# Mutating a minibinder against a ComF family protein

The target was a ComF family protein from Paenibacillaceae, possibly a single domain of it.

Target sequence: MKDWLGRFKYRGDERLQLLFSGMFVSLFHRFLANQQWRAKDITLLTYVPLSSQRLEERGFNQAELFARGLGAAFRLPVVPLLERTRHTGKQSYKTREERIHDLRGVFVAEPSVVERLAADHHHIIIVDDVYTTGSTMNECARVIKEATPRSRVFSLTWAR

Starting binder: MLKKDYKLKLNLTIHSFGNETITLNMEALVDSDNKLTFEFYDDDSDEPLVTITLEFEDGDEIEEFLEEVAEVLGIDYEDEFEEKVEELEEE

Predicted structure:
Amino acid sequence: MKDWLGRFKYRGDERLQLLFSGMFVSLFHRFLANQQWRAKDITLLTYVPLSSQRLEERGFNQAELFARGLGAAFRLPVVPLLERTRHTGKQSYKTREERIHDLRGVFVAEPSVVERLAADHHHIIIVDDVYTTGSTMNECARVIKEATPRSRVFSLTWAR
Amino acid sequence: MLKKDYKLKLNLTIHSFGNETITLNMEALVDSDNKLTFEFYDDDSDEPLVTITLEFEDGDEIEEFLEEVAEVLGIDYEDEFEEKVEELEEE
């Protein structure tokens, strides 16, 4: 019963989620056509993990929701391949440049998934939301590529 | 029916090939049952790739939603979504 009241409070957010998921579906459809691929040529979808702070503030990861929408639409596995490490940046970092430089070591690839991928060539799609910076996406791609060097890594992101 | 057309510009980043920009044409339609339908088209197709229909209580909710969509997309609501139906009064 309480979930009914909560859903009414977030009705606009649910409609936005549906619309933007449809946009990502349309985008992915055209990406596959441009590559002359079928959905089966994609091994898995993953997403940029949200920081603990942002997850506490929002309660959900929009990139994950978009990835799961794509996975449902195209029957593709959605895998949490990346995790943020529990190590946080030091309070001494004051500038934006220092925080960006400190992105090294923030992400790790999930070892159990990496083991399953090690034997073959894969096409991996990283889904992002509208709020992630290019430096964050580049670091995520680097971590996956290092962990699965036979893979080709692609990112799907929104630009305003 | 209210009909609005505009194009979306979405960046698709391909780490192996560099950046690729994909443009989507979107049409928004409102019917008498307060259903707002979005249709997404390829550049050269008369058939939509994706159709999404959302249901609303009234036109005020539809307008509020379109304003929020415009804000998130970074487009000017008055240029892209403003209804023109009331100007179609004919003999």

All structures and binding effects described here came from computation rather than measurement.

## Trial 1: Phe17Glu/Leu54Met

Binder Phe17, on strand 2, lay against target Arg152 and Phe154, while Leu54, on strand 4, touched target Arg15 and Leu18. The mutant outperformed the starting design in silico and became the template, the best design so far. Glu17 made no consistent contact, but Met54 also reached target Leu19. Its longer side chain may have covered this hydrophobic patch better, though neither mutation was tested alone.

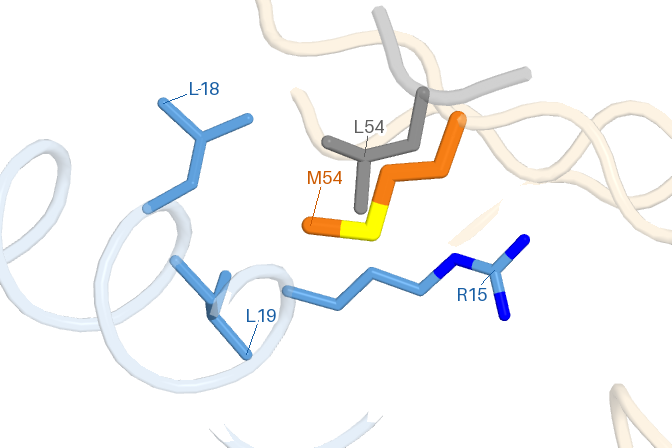
Leu54Met beside target Arg15, Leu18 and Leu19, with the old side chain gray, the new one orange and target residues blue. Throughout, dashed lines are the polar contacts of just the one model drawn; the text follows the consensus of the predictions, so the two can differ.

## Trial 2: Glu55Phe/Glu68Lys

Binder Glu55 hydrogen-bonded through its backbone to target Arg15. Glu68, on helix 1, touched target Leu16 near the like-charged Asp13. Predicted affinity was essentially unchanged, and the template stayed. Phe55 kept the backbone bond and reached target Arg7, while Lys68 formed a salt bridge with Asp13. These attractive-looking additions brought no net benefit.

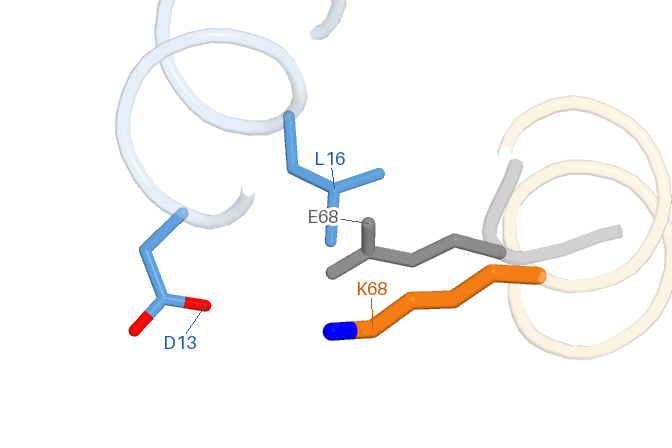
Glu68Lys with target Asp13 and Leu16.

## Trial 3: Leu12Val/Phe38Tyr

On strand 1, binder Leu12 rested on target Phe31; on strand 3, Phe38 met target Leu19. The predicted effect was neutral, so the template was retained. Both replacements kept those contacts, suggesting that a shorter aliphatic chain and an added ring hydroxyl were tolerated.

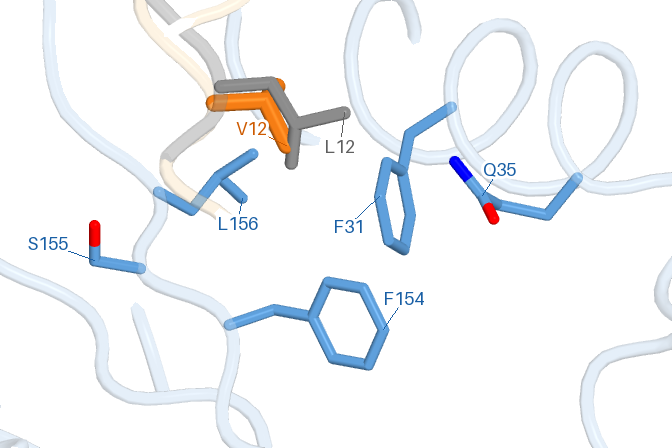
Leu12Val near target Phe31, Phe154 and Leu156.

## Trial 4: Phe40Gln/Val50Asn

Binder Phe40, on strand 3, covered target Leu19, Gly22, Met23 and Ser26, and Val50, on strand 4, touched target Val25 and Ser26. This variant was predicted to bind more weakly and was dropped. Gln40 kept Met23 and hydrogen-bonded to Ser26, but Asn50 only grazed Ser26. One hydrogen bond probably could not repay the lost nonpolar packing on this target helix.

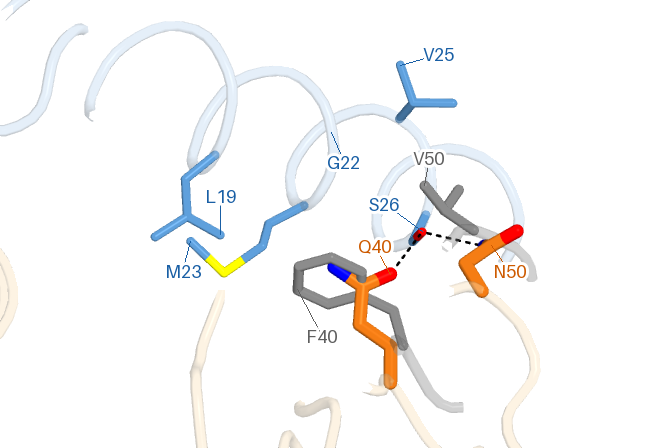
Phe40Gln/Val50Asn facing target Leu19, Gly22, Met23, Val25 and Ser26.

## Trial 5: Leu10Ile/Glu68Asn

Binder Leu10, on strand 1, contacted target Leu27 and Trp158, while Glu68 sat by target Leu16 and Asp13. The mutant matched the template in silico and did not replace it. Ile10 preserved both hydrophobic contacts, and Asn68 scarcely reached Leu16. Again, removing the charge repulsion gave no evident gain.

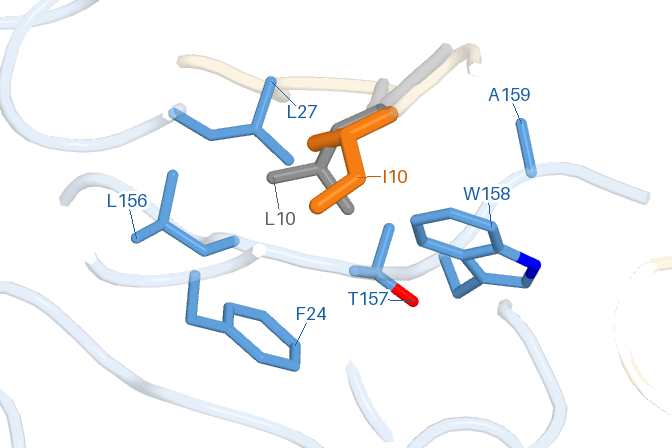
Leu10Ile among target Leu27, Leu156 and Trp158.

## Trial 6: Leu10Asn/Val50Arg

Binder Leu10 leaned on target Leu27 and Trp158, and Val50 on target Val25 and Ser26. Predicted affinity decreased, leaving the template in place. Asn10 lost Leu27 and only brushed Trp158; Arg50 lay against target Gly22 and Val25. Polar groups likely suited these largely nonpolar sites poorly.

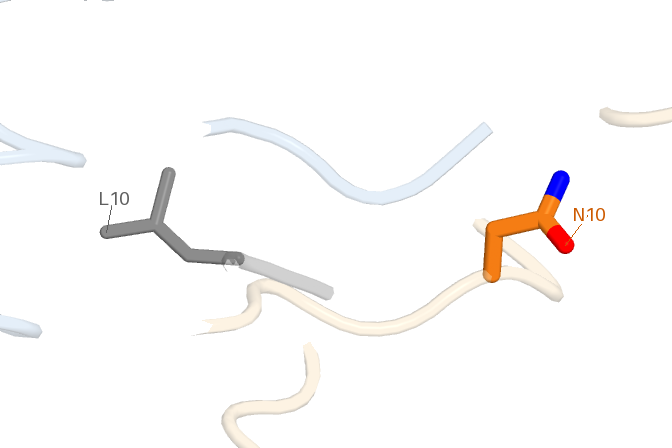
Leu10Asn, with the old binder overlaid on the new pose and no target residue near enough to draw.

## Trial 7: Leu10Val/Asn11Leu

Next to binder Leu10, which touched target Leu27 and Trp158, Asn11 paired backbones with target Thr157 and contacted Ala159. The pair was predicted to bind more tightly and became the template. Val10 touched only Trp158, Leu11 skimmed Ala159, and binder Leu49 gained target His29. These contacts did not explain the improvement, although valine's preference for β-strands may have helped.

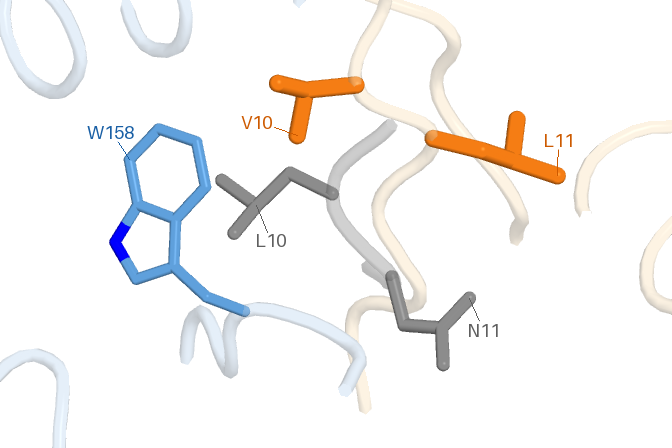
Leu10Val/Asn11Leu beside target Trp158, with the old binder overlaid on the new pose.

## Trial 8: Leu12Met/Val50Ile

Binder Leu12 had no stable target contact in this template, and Val50 touched target Val25 and Ser26. The predicted effect was negative, and both mutations were discarded. Met12 reached target Phe31 and Leu156, and Ile50 kept valine's partners, but binder Glu20 lost its hydrogen bond to target Asn34. The bulkier residues may have shifted the fit.

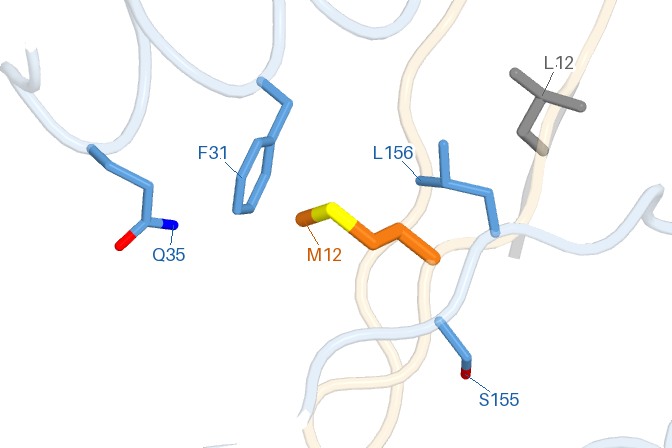
Leu12Met near target Phe31 and Leu156, with the old binder overlaid on the new pose.

## Trial 9: Leu11Ala/Glu55Gln

Binder Leu11 lightly touched target Ala159, and the backbone of Glu55 bonded to target Arg15. The variant underperformed in silico and was set aside. Ala11 grazed target Trp158 and Ala159, and Gln55 kept the backbone bond. With so little change in contacts, the cause was unclear.

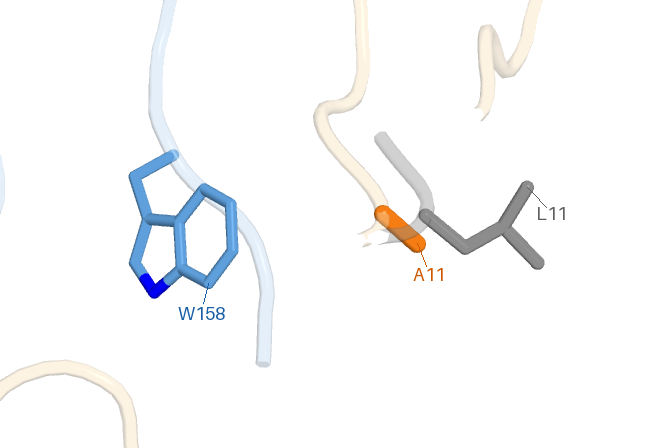
Leu11Ala beside target Trp158.

## Trial 10: Val50Asn/Met54Phe

Along binder strand 4, Val50 met target Val25 and Ser26, and Met54 met target Arg15, Leu18 and Leu19. Predicted affinity decreased sharply, so the template stood. Phe54 kept all of methionine's partners, whereas Asn50 left its site for target Trp4, and binder Asp43 lost its salt bridge to target Arg30. Suspicion fell on Asn50, which had also featured in trial 4.

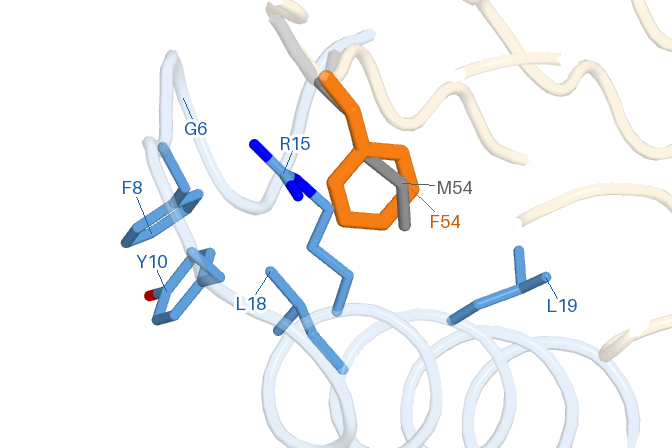
Met54Phe with target Arg15, Leu18 and Leu19.

## Trial 11: Glu61Gln/Val69Asn

On binder helix 1, Glu61 just reached target Arg15, and Val69 rested on target Leu19. The predicted effect was strongly negative, and the template was kept. Gln61 had no lasting contact, while Asn69 shifted to target Leu16. Placing an amide among leucines was probably costly, and losing an acid near Arg15 may have contributed.

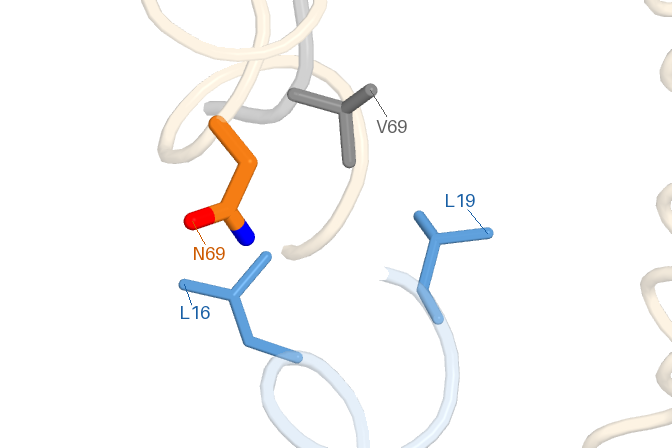
Val69Asn beside target Leu16 and Leu19.

## Trial 12: Thr23Arg/Phe40Tyr

The backbone of binder Thr23, on strand 2, bonded to target Arg30, while Phe40 covered target Leu19, Gly22, Met23 and Ser26. This mutant was predicted to bind much more weakly and was rejected. Arg23 kept the bond, and Tyr40 traded packing on Leu19 for a hydrogen bond to its backbone. As with Gln40, burying a polar group may have hurt, as might a positive charge near Arg30.

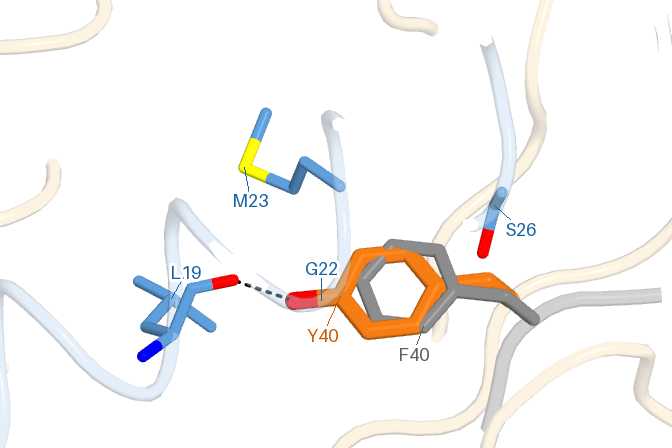
Phe40Tyr against target Leu19, Gly22, Met23 and Ser26.

## Trial 13: Glu17Met/Glu20Asp

On binder strand 2, Glu17 made glancing contact with target Arg152, and Glu20 hydrogen-bonded to target Asn34. The variant underperformed badly in silico and was not kept. Met17 still grazed Arg152, but Asp20 had no regular partner. Aspartate was probably too short to reach Asn34, and methionine offered no charge to complement the arginine.

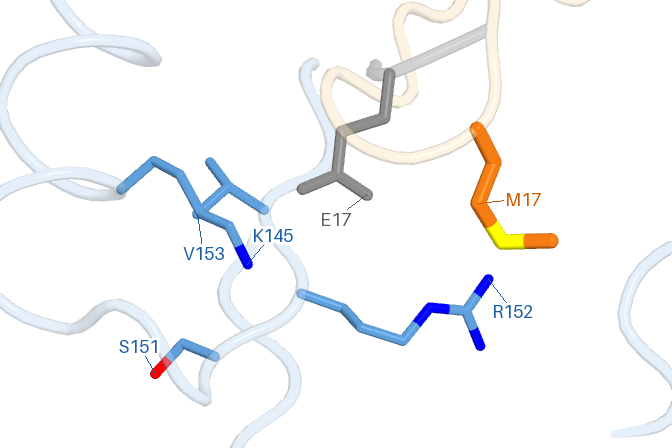
Glu17Met near target Lys145 and Arg152.

## Trial 14: Ser16Phe/Phe38Met

Binder Ser16, in the loop between strands 1 and 2, had no persistent target contact, while Phe38 touched target Leu19. Predicted affinity decreased steeply, and the template remained. Phe16 spread over target Ala141, Arg142 and Lys145, and Met38 retained Leu19. Despite the added contacts, replacing serine may have strained the turn, or losing the ring at 38 may have loosened the packing.

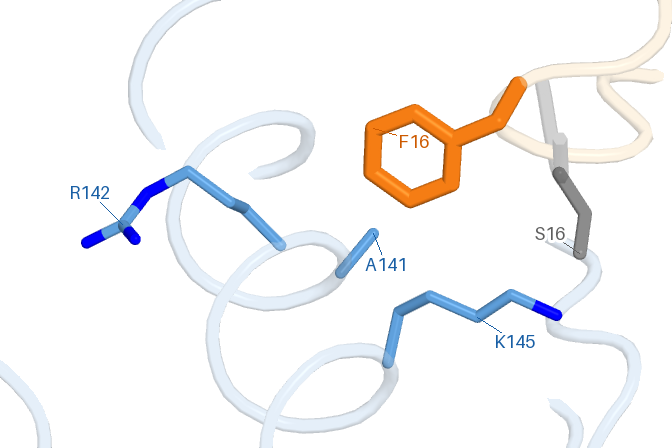
Ser16Phe by target Ala141, Arg142 and Lys145, with the old binder overlaid on the new pose.

## Trial 15: Met54Phe/Glu68Ala

Binder Met54 contacted target Arg15, Leu18 and Leu19, and Glu68 touched target Leu16 close to Asp13. The predicted effect was positive, making this the new template. Phe54 kept the same partners, and Ala68 held Leu16 without the repulsion. Because Lys68 and Asn68 had relieved that repulsion with no net gain, the ring's fit or alanine's helix preference may have mattered more. The result also pointed further to Asn50 as the problem in trial 10.

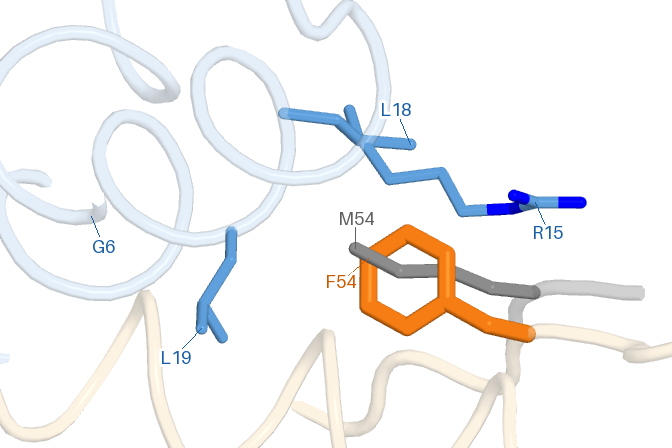
Met54Phe against target Arg15, Leu18 and Leu19.

## Trial 16: Ser16Asp/Ile22Leu

Binder Ser16 now brushed target Lys145, and Ile22, on strand 2, lay on target Arg30 and Asn34. Far weaker binding was predicted, so the template held. Asp16 formed no salt bridge with Lys145, and Leu22 exchanged Asn34 for target Leu27 and Phe31. Binder His15 stopped packing against target Ser155, hinting at a disturbed loop.

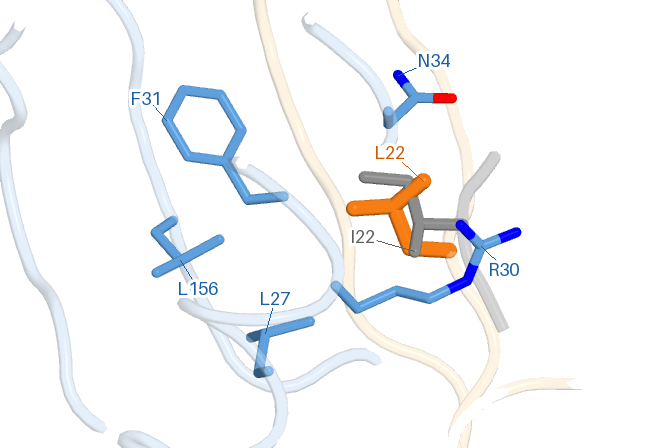
Ile22Leu among target Leu27, Arg30, Phe31 and Asn34.

## Trial 17: Ser16Asp/Glu55Asp

Binder Ser16 lay at the edge of target Lys145, and Glu55 made its backbone bond to target Arg15. The mutant greatly underperformed in silico and was discarded. Asp16 again only skimmed Lys145, and Asp55 lost the bond. As in trial 16, binder His15 and Leu24 lost packing on target Ser155 and Trp158, respectively, implicating the shared Ser16Asp without isolating it.

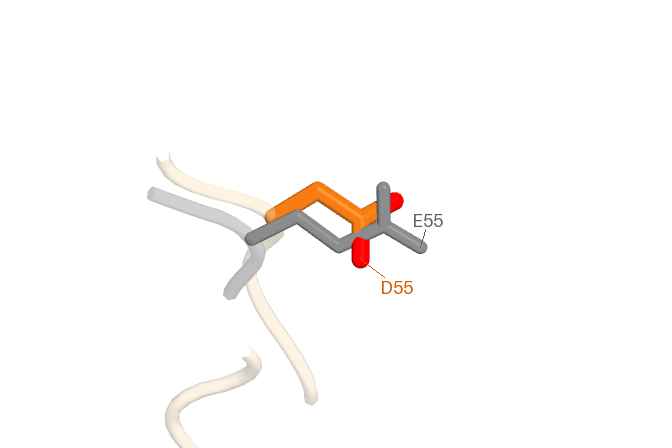
Glu55Asp, with no target residue near enough to draw.

## The final design

The best design came from trial 15 and carried Leu10Val/Asn11Leu/Phe17Glu/Leu54Phe/Glu68Ala. It was predicted to bind far more tightly than the start, with a confidently modelled interface.

Final binder: MLKKDYKLKVLLTIHSEGNETITLNMEALVDSDNKLTFEFYDDDSDEPLVTITFEFEDGDEIEEFLEAVAEVLGIDYEDEFEEKVEELEEE

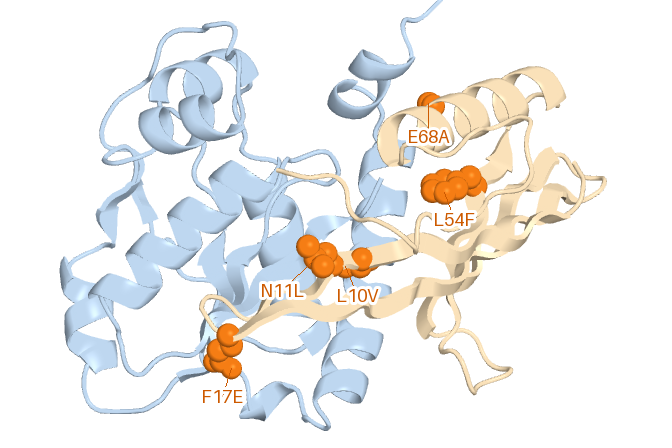
The final complex, with the target pale blue, the binder pale orange and side chains that differ from the start as orange spheres.

## What the target wants from a binder

The predictions favored a hydrophobic face over the target's helical stretch from Arg15 to Phe31. Binder Phe38, Phe40, Phe54, Phe65 and Val69 gathered around target Leu19, Val50 covered target Val25 and Ser26, and Val72 and Leu73 met target Phe20. Phenylalanine at 40 and 54, valine at 50 and 69, and alanine at 68 made the preferred combination.

The final model also paired the backbones of binder residues 9, 11, 13 and 15 with the target's Val153–Ala159 stretch, with aliphatic side chains at 10 and 12 facing target Trp158 and Phe31. Acidic residues served the rim: binder Glu17 with target Arg152, Glu20 with target Asn34, and Asp42 and Asp43 with target Arg30.

Although mutations were always tested in pairs, the predictions argued against polar substitutions at binder positions 10, 40, 50 and 69, against shortening Glu20 or Glu55, and against replacing Ser16. They generally favored preserving nonpolar packing and backbone pairing over simply adding contacts.